# A minibinder against trafficking protein particle complex subunit 2-like protein

The target is trafficking protein particle complex subunit 2-like protein from the Chlorella clade, or possibly one domain of it.

Target sequence: MIVAAAVIAPNNSPLYLSTFGGEDDSARLSTLVHCSLDVVEEKVAAGLRGTAPGDGPDAYLGLLSAEDELKVFGFVTNTRVKLVAVVDDPVVKDDEMRAIFRRMHAAFVDAVSNPFYQQGAPLVSPRFDASIRTIATSLGAS

Starting binder: GPLDGLSKEELLAVMWARFEAAKAEFLENYKKTKDPKKKKELMRSFYKFGDSLYDEYKAELRKRN

The two are predicted to dock like this:
């Protein structure tokens, strides 16, 4: 299951961070997301983002870290926005995570296309939060 | 409806004026509120209004193409 999701600005400030089913785990999950950003920067510096025009301007980064029963996955947009998901599922596949990030990215694009959203501001929109929560609950629903 | 005769630029300007009016009201109420929980609810409600304006804006844009 997805237990946390984050959207991180190019300067590494958080635009969105939610924990799901959570309560007392939110600090731990926040730390996992923060620690994973170093891995995101490493993969971006290694040229893993959008290396060819046909691959598109965004990049699925795959597994960033794994601790205990938690796996952290990443995705970076063409504009260097980072999408991060923390998963509590030992058998989650890359194709499943690619689908998750495609949906998260679409929700993000919709949210920032709203002319009534200030660029760079936190993503406090209830619609965006509801979209992310729906996406998070869809993993493993099969 | 009342928006049908507006260009895309005029439509956005009208809806932006509505947004700015709502923002001014939100900021005044936010300043008066001391309870952090109620402040959070005010902010959520304001962003919800922004979401609904976006829905209306998109629907009105469809009428013009």
């Amino acid at each position: 299951m997805i237990v946390a999701a984050a959207v991180i600005a190019p300067n590494n400030s958080p635009l969105y961070l939610s924990t799901f089913g959570g309560e007392d785990d939110s600090a731990r999950l926040s730390t996992l997301v923060h620690c994973s950003l170093d891995v995101v920067e490493e993969k971006v510096a290694a040229g893993l983002r959008g290396t060819a025009p046909g691959d598109g301007p965004d990049a699925y980064l795959g597994l960033l870290s794994a601790e205990d029963e938690l796996k952290v996955f990443g995705f970076v947009t063409n504009t260097r926005v980072k999408l991060v998901a923390v998963v509590d599922d030992p058998v989650v596949k890359d194709d499943e995570m690619r689908a998750i990030f495609r949906r998260m990215h679409a929700a993000f694009v919709d949210a920032v296309s709203n002319p009534f959203y200030q660029q760079g501001a936190p993503l406090v929109s209830p619609r965006f939060d509801a979209s992310i929560r729906t996406i998070a609950t869809s993993l493993g629903a099969s | 409806g009342p928006l049908d005769g507006l260009s895309k630029e005029e439509l956005l300007a009208v809806m932006w004026a509505r947004f700015e009016a709502a923002k001014a009201e939100f900021l005044e109420n936010y300043k008066k509120t001391k309870d952090p929980k109620k402040k959070k609810e005010l902010m959520r409600s304001f962003y919800k209004f922004g979401d609904s304006l976006y829905d209306e804006y998109k629907a009105e844009l469809r009428k013009r193409n």

All structures and binding outcomes here came from computation, and none was measured.

## Helix 2 and nearby binder positions

Round 1 made D51E+K58I in the binder's second helix, and the design ranked worse than its parent, the starting binder. One change lengthened an acidic side chain, and the other replaced a lysine with a branched hydrophobic residue. Neither design could be placed reliably on the target, so there were no contacts to explain the drop.

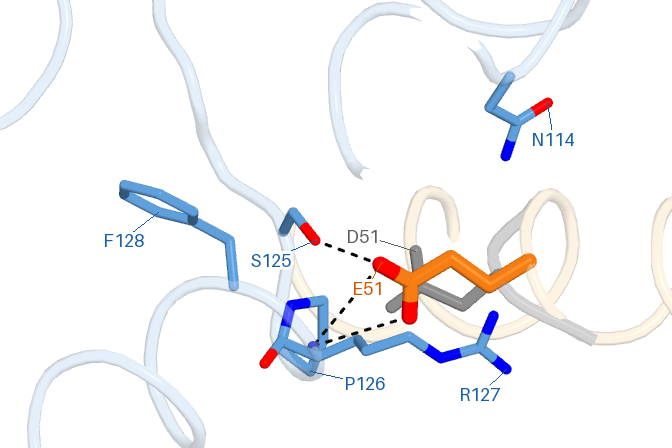
D51E with target Asn114, Ser125, Pro126 and Arg127, showing the old side chain in gray, the new one in orange and target residues in blue. The close-ups each come from a single predicted structure, whose polar contacts are dashed; the text follows the consensus of the predictions, so the two can differ.

Round 2 tried Y47W+D51S, and predicted affinity fell. This pair enlarged an aromatic ring on helix 2 and removed a negative charge one turn away. The binding mode stayed uncertain, and neither change could be singled out as the cause.

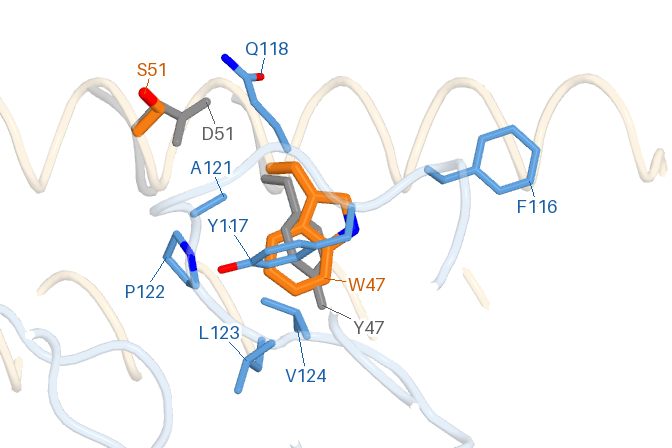
Y47W+D51S near target Phe116, Tyr117, Pro122 and Val124, with the old binder laid onto the new pose.

In round 3, D51N alone was expected to hurt binding. Asparagine has nearly the shape of aspartate but no charge, which suggested that the acid at binder position 51 was useful. That fitted the earlier serine variant, and the glutamate variant hinted that length might matter too, though both had carried a second change. Without a dependable pose, this was only a tentative inference.

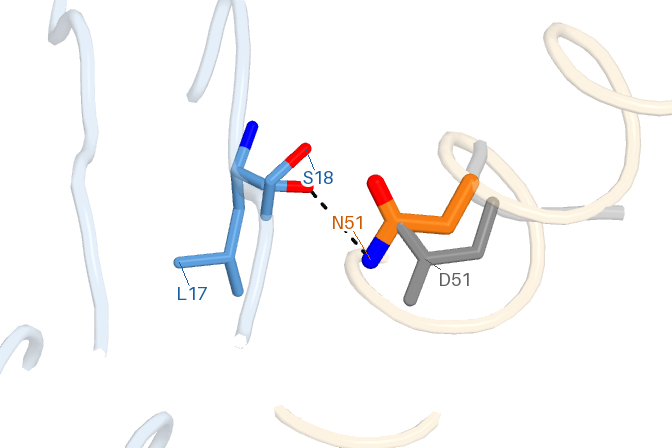
D51N near target Leu17 and Ser18, with the old binder laid onto the new pose.

With R44K+Y54R in round 4, predicted affinity was lower than the parent's. The first change kept a positive charge, while the second put a long, charged side chain in place of an aromatic ring. Again the binder had no well-defined position from which to read a reason.

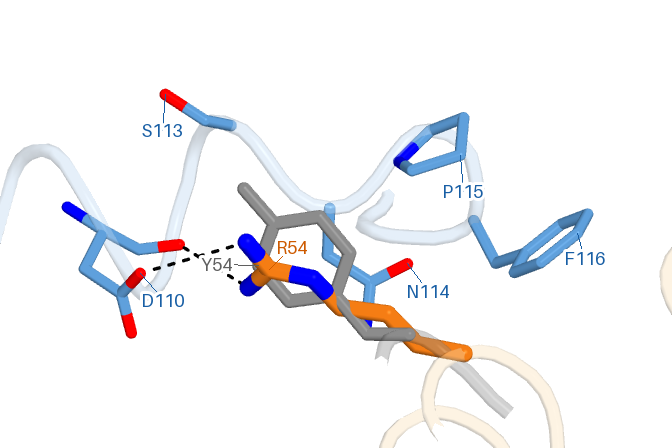
Y54R with target Asp110, Ser113, Asn114, Pro115 and Phe116.

Round 5 combined K23Y+K58R, which was predicted to destabilize the complex. It added an aromatic residue to helix 1 and exchanged one basic residue for another on helix 2. The docking remained unresolved, leaving the loss unexplained.

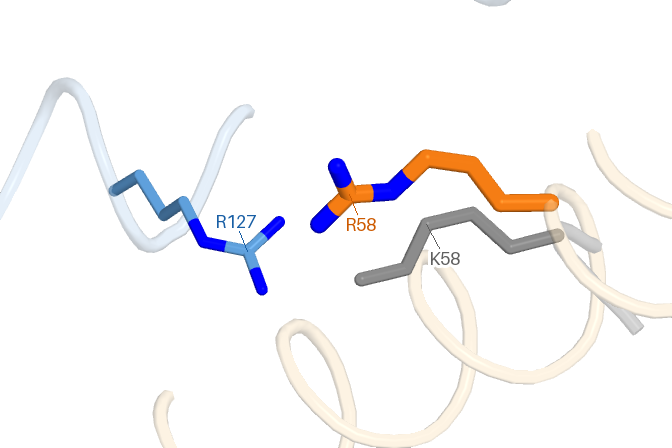
K58R near target Arg127, with the old binder laid onto the new pose.

Round 6 introduced K38R+S52D, and predicted affinity stayed about level. Neither Arg38 nor Asp52 on the binder's second helix touched the target consistently, which fitted the lack of effect. The starting binder remained the parent.

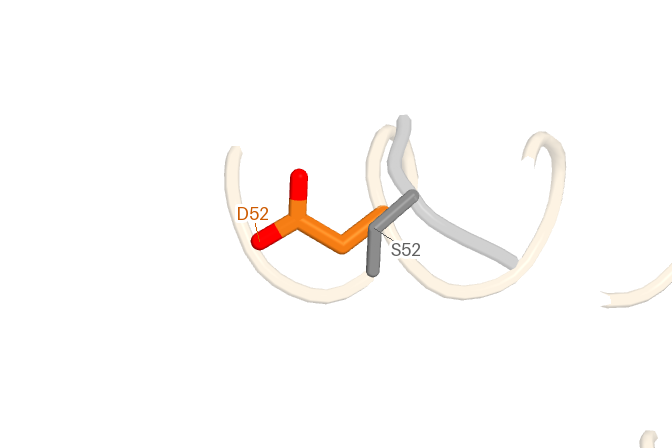
S52D, with no target residue close enough to be drawn.

## Helix 1 and the target loop at Pro115 and Phe116

Round 7 changed W16M in helix 1, and predicted affinity rose sharply. The tryptophan-bearing parent had lacked a reliable pose, but Met16 settled against target Pro115 and Phe116. These two loop residues offer nonpolar rings for a binder to cover. A plausible reading is that tryptophan was too bulky and rigid there, whereas methionine could bend around the rings while still supplying hydrophobic surface. W16M was carried forward, and this design became the parent.

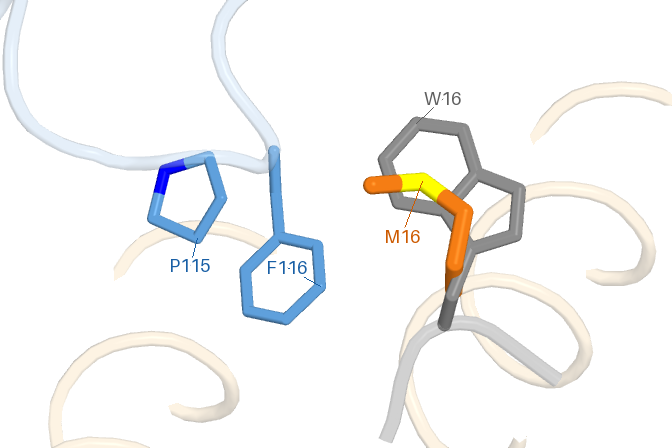
W16M with target Pro115 and Phe116.

Round 8 applied L12M+Y54E to the new parent, and the result ranked far worse. Binder Met12 lay against target Pro115, as Leu12 had. Binder Tyr54 had covered target Ser113, Asn114 and Pro115. Glu54 lost the Ser113 contact but stayed against the other two, adding a hydrogen bond to Asn114 and a salt bridge with Arg127.

Elsewhere, binder Tyr47 gained a hydrogen bond to the backbone of target Pro122, Lys48 met target Pro126, and the Gly50 backbone bonded to target Asn114. Binder Lys58 also no longer sat near the like charge of target Arg127. These apparent gains did not explain the outcome. Perhaps the broad tyrosine ring was worth more than the new polar bonds, since burying a carboxylate means stripping away its water, but L12M could also have contributed.

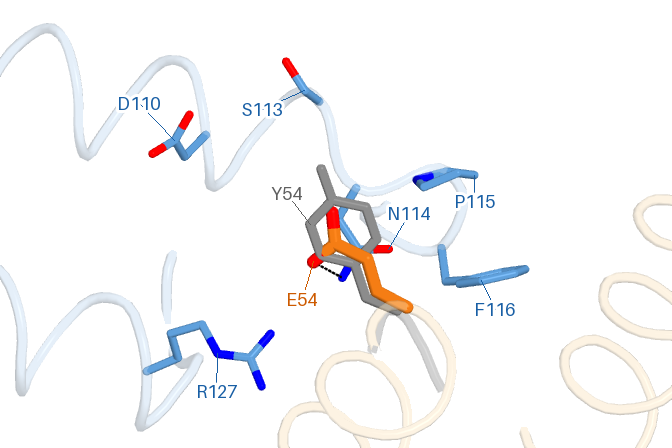
Y54E with target Ser113, Asn114, Pro115 and Arg127.

In round 9, F19P was predicted to destabilize the complex severely. Binder Phe19 had rested on target Phe116. Pro19 touched both Pro115 and Phe116, but the pose shifted, and helix 1 lost the contacts of Leu12 with Pro115 and of Met15 and Met16 with Phe116. On helix 2, Phe46 and Phe49 now met target Phe116, and the Tyr47 backbone bonded to Asn114. Proline lacks the backbone NH that a helix needs, so it may have distorted helix 1 as well as removing an aromatic partner for Phe116.

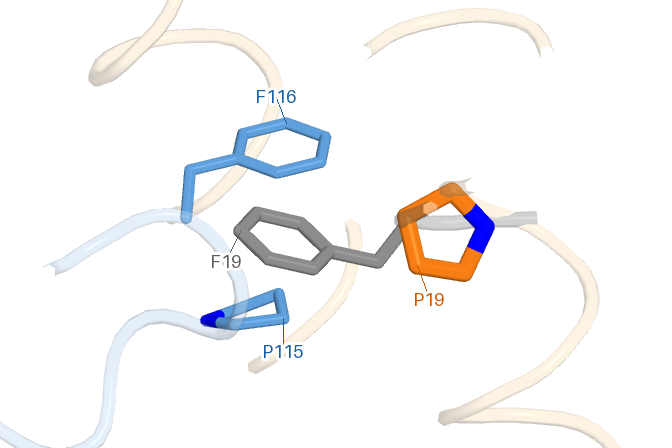
F19P with target Pro115 and Phe116, the old binder laid onto the new pose.

## The two helices around the loop

Round 10 reversed a charge on helix 2 with E56R, and the design ranked worse. Binder position 56 had no lasting contact with the target before or after, so the contacts did not account for this. An effect on the binder's own charge balance was possible, but only a guess.

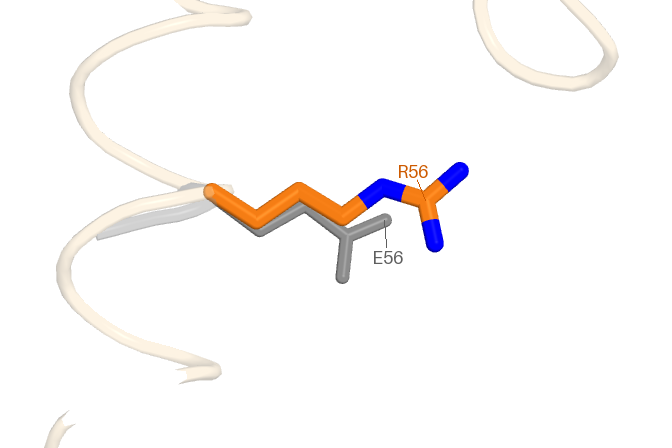
E56R, with no target residue close enough to be drawn.

For M15Q+M16R in round 11, predicted affinity was far lower. In the parent, binder Met15 had leaned on target Phe116, and Met16 on both Pro115 and Phe116. With a polar and a charged residue in their places, the binder no longer docked convincingly. The pair probably stripped away the hydrophobic cover these rings needed, although the share of each change was unknown.

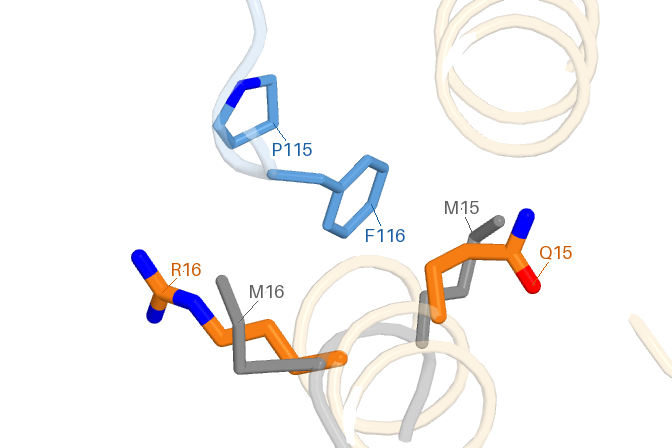
M15Q+M16R with target Pro115 and Phe116.

Round 12 tested R44K+Y54L, which was expected to hurt binding badly. Binder Arg44 had lain against target Pro126, and Tyr54 across Ser113, Asn114 and Pro115. The variant had no trustworthy pose. Leucine is hydrophobic but lacks tyrosine's reach and flat face, so it may have covered that stretch poorly. The loss of arginine could have mattered as well.

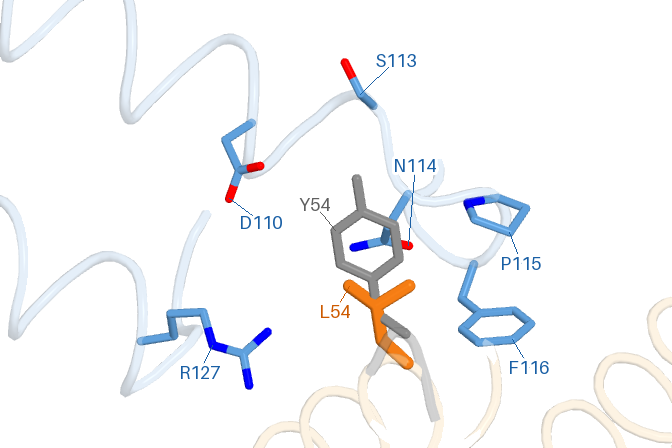
Y54L with target Asp110, Ser113, Asn114 and Pro115.

L53M, in round 13, left predicted affinity essentially unchanged. Binder Met53 sat against target Phe116 just as Leu53 had, suggesting that either nonpolar side chain could serve. New hydrogen bonds appeared from the binder's Gly50 backbone to target Asn114 and from Tyr54 to target Asp110, without improving the ranking. The parent kept Leu53.

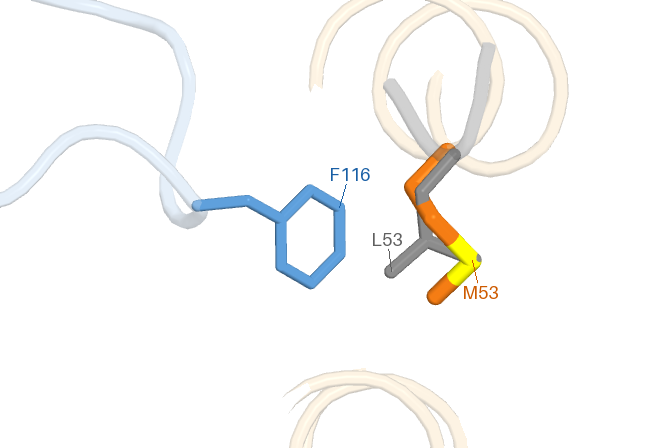
L53M with target Phe116.

Round 14 returned to helix 1 with F19L, and predicted affinity fell steeply. Binder Phe19 had contacted target Phe116, whereas the leucine variant could not be positioned with any certainty. Leucine suits a helix well, so backbone distortion was an unlikely explanation this time. Together with F19P, the result suggested that position 19 needed the size or aromatic character of phenylalanine, and that being hydrophobic was not enough.

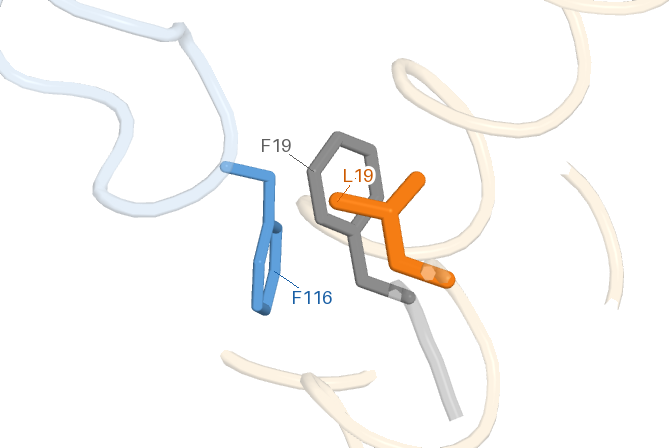
F19L with target Phe116.

## Helix 2 and the target from Ser113 to Arg127

Round 15 replaced two binder tyrosines through Y47H+Y54L, and the design ranked far below the parent. Tyr47 had rested against target Val124 and Ser125, and Tyr54 against Ser113, Asn114 and Pro115. With smaller residues at both sites, no clear binding mode remained. Every design that replaced Tyr54, whether with arginine, glutamate or leucine, had now ranked lower. That pattern pointed to the ring's importance, but each of those designs had included a second change.

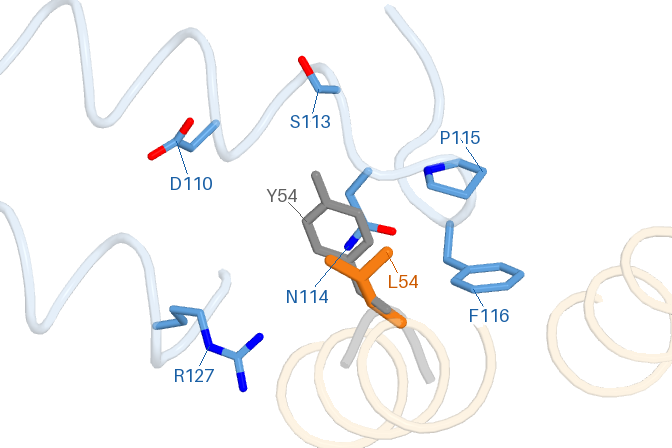
Y54L with target Asp110, Ser113, Asn114 and Pro115.

In round 16, G50Q+S52D was predicted to stabilize the complex. Binder Gly50, with no side chain, had only grazed target Asn114 and Phe116. Gln50 lay against Phe116 and hydrogen-bonded to that residue's backbone, while its own backbone bonded to Asn114. Glutamine suits such a spot because its methylene groups can touch a ring while its amide reaches an exposed backbone group. It also favors a helix more than glycine does.

Binder position 52 went from no consistent contact as serine to a marginal one with target Arg127 as aspartate. The contacts made G50Q the likelier source of the gain, but neither change was tested alone, and both were kept.

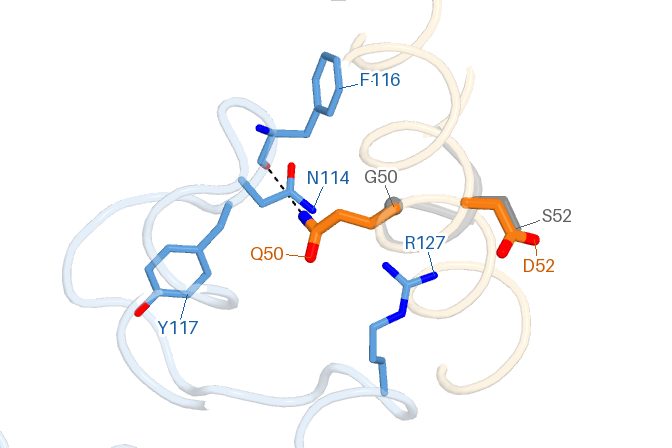
G50Q+S52D with target Asn114, Phe116, Tyr117 and Arg127.

## The interface as a whole

The best design overall carried W16M+G50Q+S52D. It ranked far better than the starting binder, and its predicted interface was well defined.

Final binder: GPLDGLSKEELLAVMMARFEAAKAEFLENYKKTKDPKKKKELMRSFYKFQDDLYDEYKAELRKRN

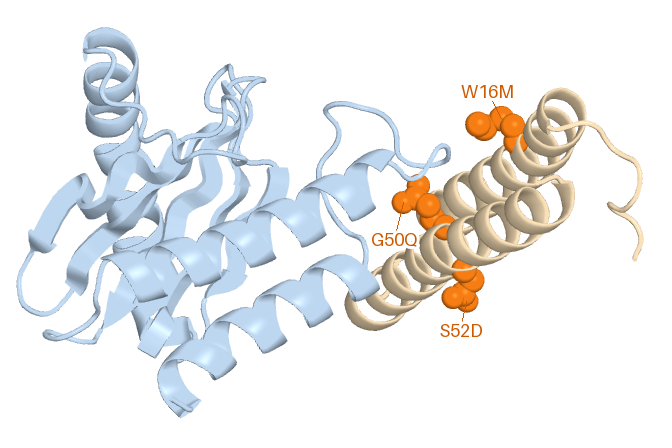
The whole final complex, with the target in pale blue, the binder in pale orange and the side chains that differ from the start as orange spheres.

The predictions favored a binder that surrounded target Pro115 and Phe116 with nonpolar side chains from both helices. Binder Leu12 met Pro115, while Met15, Met16, Phe19 and Leu53 met Phe116, and Tyr57 touched both. Position 16 did best with flexible methionine, position 19 preferred its aromatic ring, and position 53 accepted leucine or methionine.

Along helix 2, the favored arrangement had Tyr54 spread over target Asp110 and Ser113 through Pro115, Gln50 bonded to the loop, Tyr47 against Val124 and Arg44 against Pro126. Acidic residues suited the neighboring polar patch, where binder Asp51 hydrogen-bonded to target Ser125 and Arg127, and Asp55 formed a salt bridge with Arg127. Binder Lys58 remained close to that arginine's like charge, though neither design that replaced it ranked better.

The predictions argued against tryptophan at binder position 16, polar or charged residues at 15 and 16 together, proline or leucine at 19, and arginine at 56. Less conclusively, they also disfavored replacing Asp51 or the tyrosines at 47 and 54. Extra hydrogen bonds and salt bridges were no guarantee of higher predicted affinity, and the favored designs kept the close nonpolar fit around the target's loop.